# Recognizing a patchwork of acidic and nonpolar groups on a DUF4440 protein

A surface that mixes carboxylates with small nonpolar side chains poses a chemical dilemma: covering hydrocarbon is favorable, but stripping water from the neighboring charges is costly. The target, a DUF4440 domain-containing protein from Hyphomicrobiales, presented such a surface to a 73-residue helical minibinder.

Target sequence: MTSTLLDIARQEIVELHEFFVRWFVDDGSPAPDFSRFEKAMAADMTMIPPEGVILDRAAVVEHVRSARGKVAGDFSITIEDVWSAYEDQNSILACYVEVQWRNGQWSRRRSSVLLSKNSSAPLGIEWRHLHETWLQAPNASQAV

Starting binder: SEEIERLREALKEHLKQFLQYLIIAARVSSSENRDSVRAALAVAERMVEAYGDLLPSPEIDEMIREVKEELAR

All structures and outcomes here were predictions about the interface, and none was tested by experiment.

The binder's first helix lay across a target loop carrying E51, V53 and L55 and an adjoining target helix carrying A59, E62 and H63. The binder's connecting loop and second helix met target I54 and D56. Each mutant was made from the best design so far and compared with it.

## The face of the first helix

The substitution Q17D replaced a binder glutamine that rested against target E51. Predicted affinity fell steeply, and the binder could not be placed reliably. Repulsion between the two carboxylates was a likely cause.

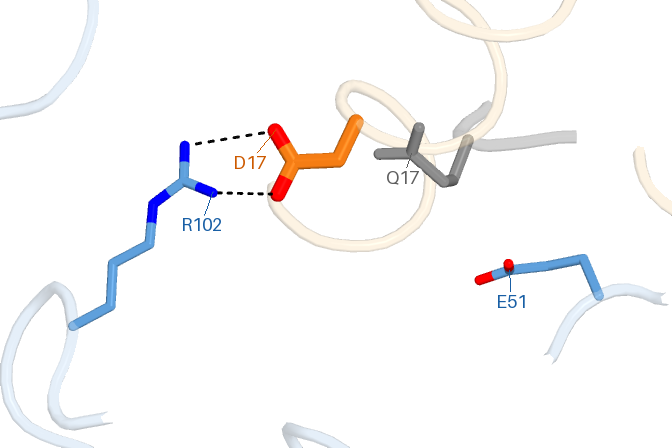
Q17D beside target E51 and R102, with the old side chain in gray, the new one in orange and target residues in blue. The close-ups each come from a single predicted structure, whose polar contacts are dashed; the discussion ignores those that don't recur across predictions.

I24N altered the isoleucine that lay on target A59, E62 and H63. The mutant scored far below the starting design and had no dependable bound arrangement. A polar amide was probably a poor replacement for hydrocarbon against this helix.

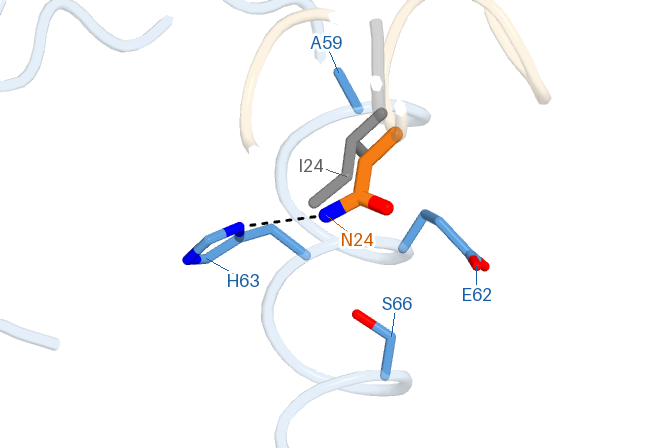
I24N with target A59, E62, H63 and S66.

Binder F18, in contact with target E51 and V53, was changed in F18M. This was predicted to be beneficial, and M18 was carried forward. Methionine touched the same residues, so the contacts did not explain the gain, although a flexible chain may have fitted more easily than a rigid ring.

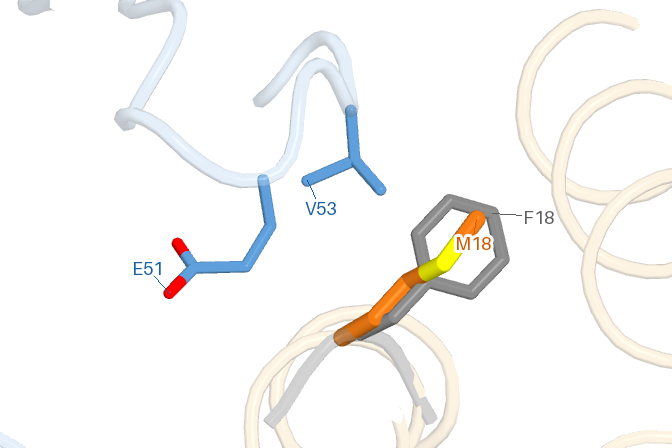
F18M next to target E51 and V53.

H14G removed another side chain that leaned on target E51. Computed binding went down relative to the F18M design. Glycine only grazed E51, and its flexibility may also have destabilized the binder's helix.

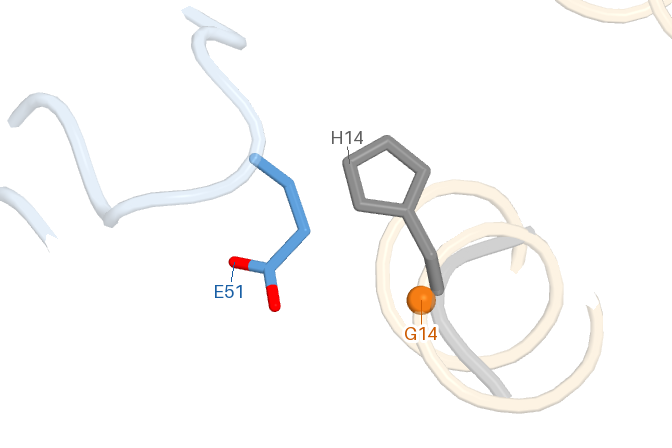
H14G beside target E51.

## Across both helices and their connecting loop

I24T was paired with N33Y. I24 sat on target A59, E62 and H63, while N33, in the second helix, hydrogen-bonded to the backbone of target I54 and touched D56. The pair was far inferior by the score. T24 kept the same neighbors, and Y33 lay against target T46, I54 and D56 without the hydrogen bond. Added polarity at position 24 was a plausible cost, but this mutant could not separate the substitutions.

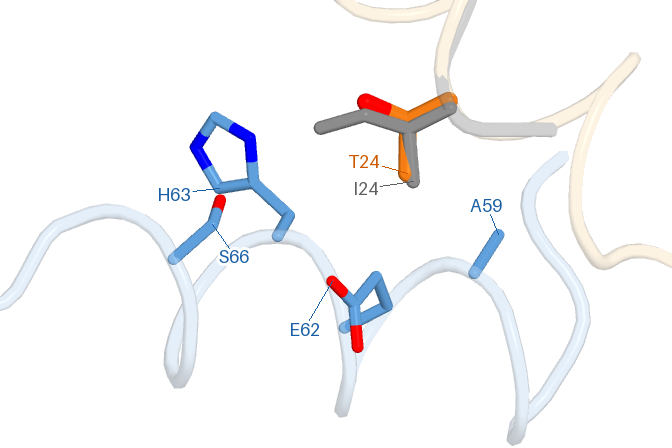
I24T facing target A59, E62, H63 and S66.

E13L and Q17F changed a glutamate with no lasting target contact and the glutamine beside target E51. Together they were predicted to be strongly deleterious, and no convincing complex emerged. Taken with Q17D, this suggested that E51 was best met here by a neutral, polar side chain, though E13L may have contributed.

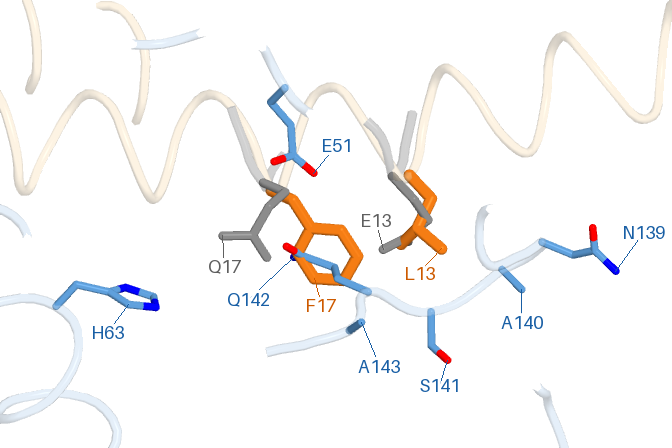
Q17F and E13L overlaid on the earlier pose, with target E51, H63 and N139 through A143.

L22F altered a leucine touching target V53, and the accompanying S30E altered a serine whose backbone hydrogen-bonded to target D56. Computed binding dropped sharply, leaving the binder's position uncertain. The ring may have crowded V53, the new carboxylate may have repelled D56, or both.

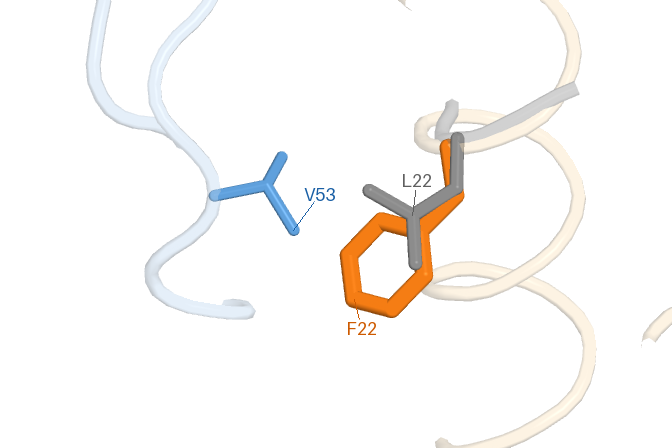
L22F superimposed on the earlier pose, near target V53.

Binder S29 hydrogen-bonded to target D56, and binder S36 just brushed target I54. The mutant carrying S29Y and S36M scored far below the best design so far, with no reliable placement. Tyrosine probably could not reproduce serine's short-range bond, although the methionine's share was unknown.

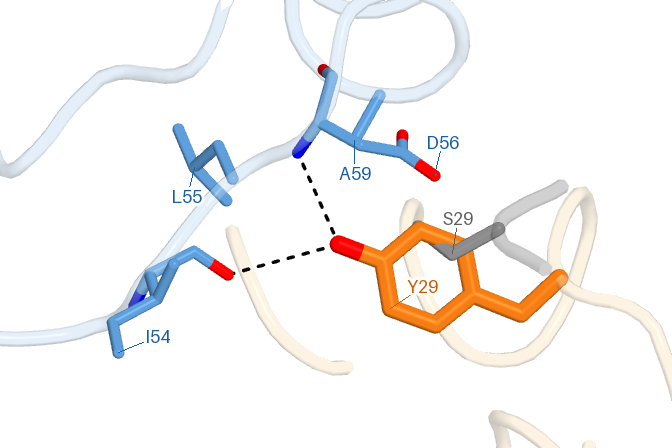
S29Y among target I54, L55, D56 and A59.

E13H, at a position without a regular partner, came with V28Y, at a valine seated on target A58, A59 and E62. Predicted affinity fell a long way. H13 only skimmed target P138, Y28 kept A58 and E62 but lost A59, and elsewhere binder I24 lost E62 while binder Y21 gained target E51. The bulky ring at position 28 may have disturbed the fit between the helices.

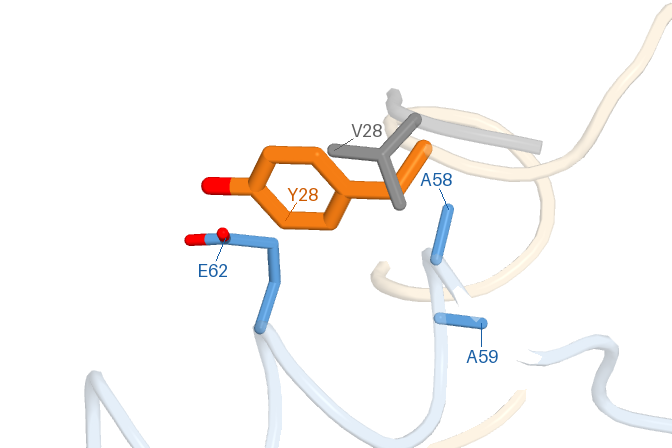
V28Y against target A58, A59 and E62.

E13D shortened the same unengaged glutamate, while I24L reshaped the side chain on target A59, E62 and H63. This mutant was inferior by the score. It adopted a different pose, in which D13 formed a salt bridge with target R102 and a hydrogen bond with target N103, and L24 retained isoleucine's partners. The new polar bonds apparently did not offset the altered fit.

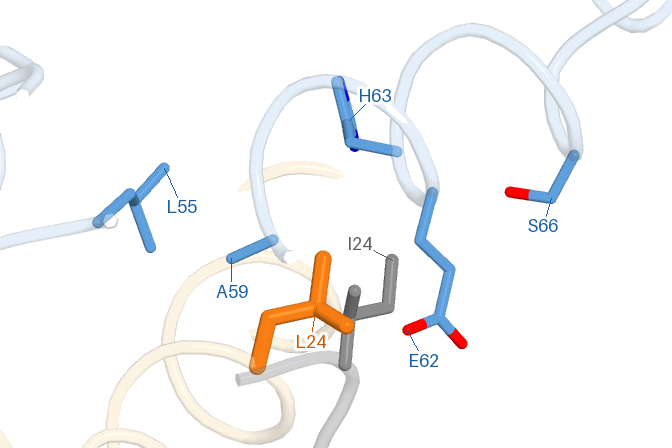
I24L with target L55, A59, E62, H63 and S66.

S29T added just a methyl group to the serine bonded to target D56. It was predicted to be severely deleterious, and no trustworthy pose was found. The loop perhaps lacked room for a branched side chain, or needed a backbone shape that threonine disfavors.

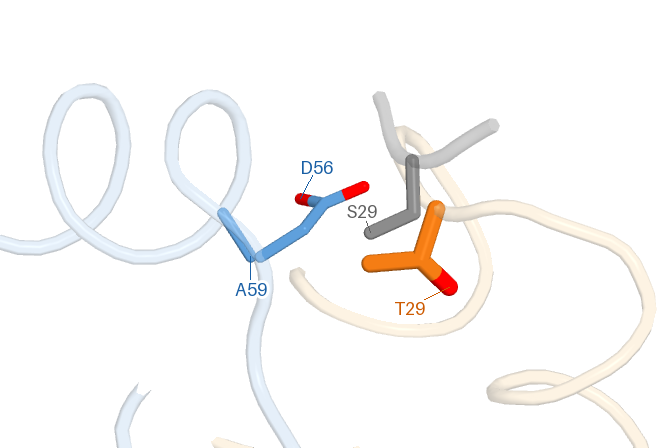
S29T near target D56 and A59.

Y21R replaced the tyrosine that spanned target P49, V53, L55 and H63. Computed binding went far down, with no well-defined complex. This largely nonpolar patch probably suited a broad aromatic ring much better than a flexible, charged chain.

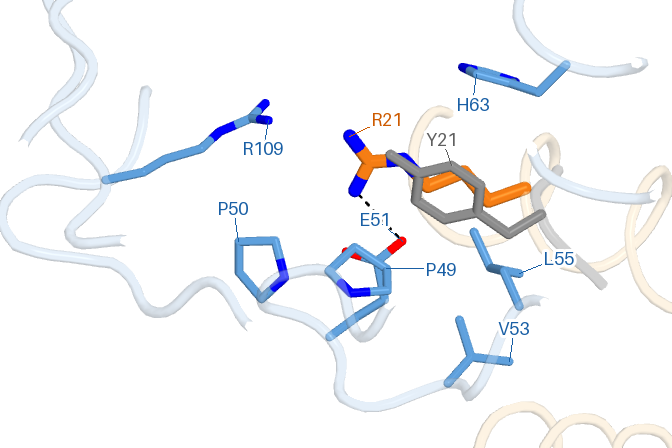
Y21R amid target residues including P49, V53, L55 and H63.

N33Y was next combined with M47E. The asparagine bonded to the backbone of target I54 and touched D56, whereas the methionine had no consistent target contact. Predicted affinity rose, and both substitutions joined F18M in the best design so far. Y33 gave up the hydrogen bond and lay on I54 and D56, while E47 stayed out of contact. Aromatic packing was a plausible source of the gain, but neither substitution was tested alone. The result also pointed to I24T as the likelier liability in the earlier pairing.

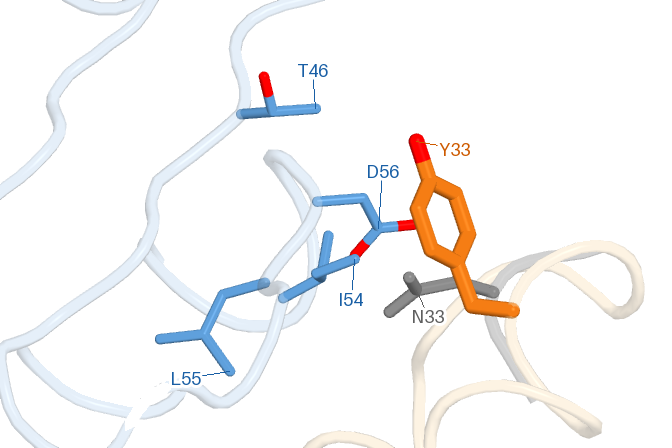
N33Y alongside target T46, I54, L55 and D56.

## Where the first helix meets the loop

E9L and A25W changed residues that only lightly touched the target, E9 at A140 and A25 at L55 and A59. The mutant scored far below the new best design and could not be positioned with confidence. Tryptophan was probably too large for the space over alanine, though an effect of E9L could not be excluded.

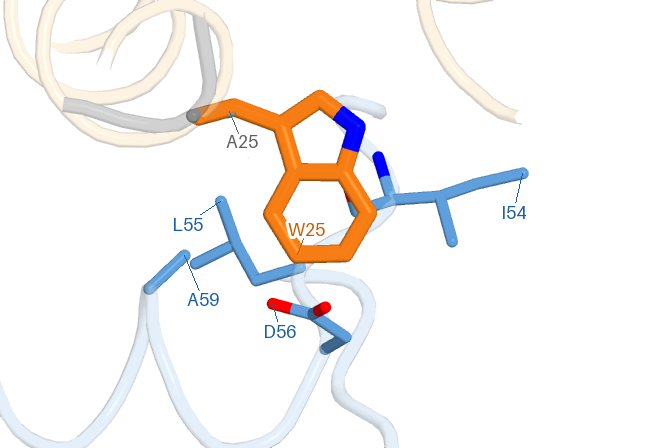
A25W overlaid on the earlier pose, with target I54, L55, D56 and A59.

I24V trimmed the side chain on target A59, E62 and H63, and S30T changed the serine whose backbone bonded to target D56. The combination was predicted to be deleterious. V24 no longer reached H63, whereas T30 kept the backbone bond and added a side-chain bond to D56. Binder M18 and Y33 also picked up contacts with target V53 and T46, respectively. The shorter reach at position 24 may have outweighed these additions.

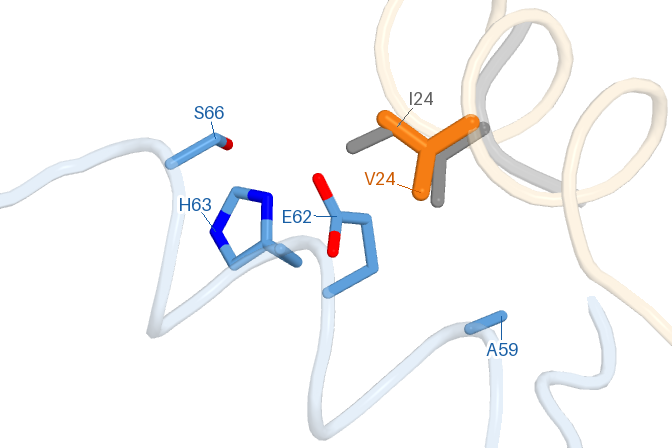
I24V opposite target A59, E62, H63 and S66.

A25R, made alone, replaced the alanine that grazed target L55 and A59. Predicted affinity fell heavily, and no credible bound pose remained. Even with the acidic target D56 nearby, arginine seemed to share tryptophan's problem of size.

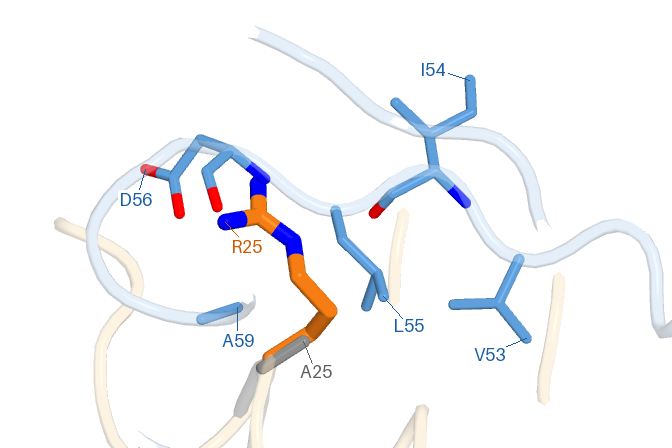
A25R superimposed on the earlier pose, with target V53, I54, L55, D56 and A59.

S29H put an imidazole in place of the hydroxyl at the loop position bonded to target D56. By the score, the mutant was greatly inferior. H29 made no persistent target contact, although binder Y33 gained target T46. As with tyrosine and threonine, a larger residue apparently could not take over serine's role.

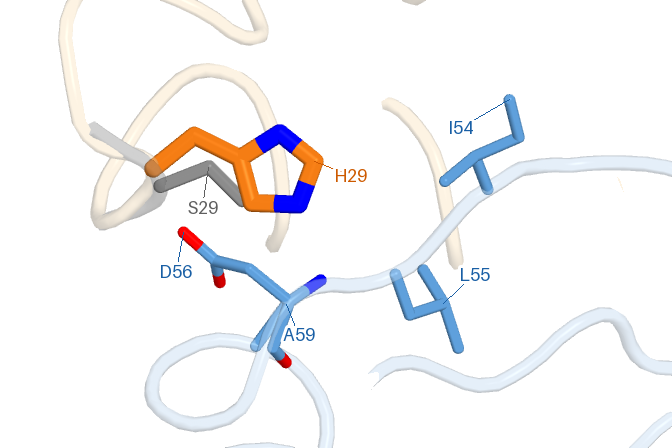
S29H near target I54, L55, D56 and A59.

I24L, this time alone, moved the branch point of the side chain resting on target A59, E62 and H63. Computed binding went down sharply. L24 lost A59, while binder Y21 and Y33 gained target E51 and T46, respectively. Because leucine and isoleucine are isomers, shape rather than size was the likely cause. The milder loss alongside E13D had involved another pose and an earlier parent design.

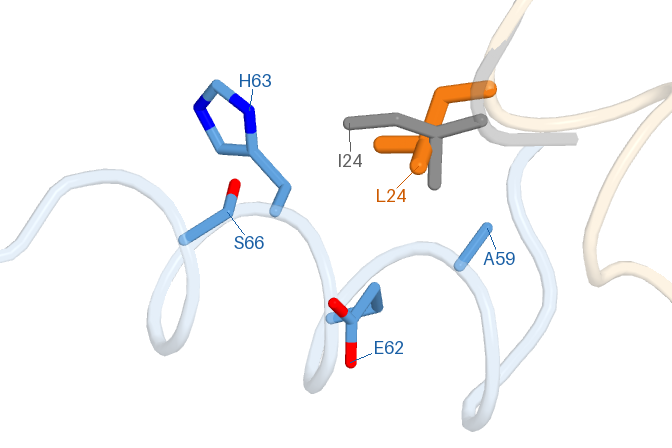
I24L against target A59, E62, H63 and S66.

## The interface as a whole

The best design overall carried F18M, N33Y and M47E. It scored far above the starting design, and its interface was predicted with confidence.

Final binder: SEEIERLREALKEHLKQMLQYLIIAARVSSSEYRDSVRAALAVAEREVEAYGDLLPSPEIDEMIREVKEELAR

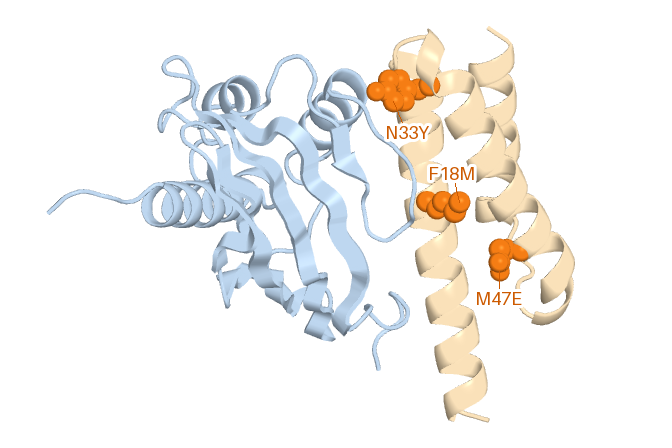
The final complex, with the target in pale blue, the binder in pale orange and the side chains from F18M, N33Y and M47E as orange spheres.

The predictions favored a closely fitted, largely nonpolar stripe along the binder's first helix. It comprised aromatic Y21 over target P49, V53, L55 and H63, aliphatic L22 on target V53, and β-branched I24 and V28 against the target helix. Every mutant that replaced I24 scored lower, whether the new residue was polar, shorter or differently branched, and position 25 appeared to need a small side chain.

Around the target's carboxylates, the predictions favored largely uncharged partners: binder H14, Q17 and M18 at target E51, and binder S29 and the backbone of S30 hydrogen-bonding to target D56. Binder Y33 over target I54 and D56 was favored in company with E47. The changes to avoid were an acid facing E51, glycine at position 14, arginine in place of the ring at 21, bulk at 25 and probably at 22 and 28, and anything larger than serine at 29.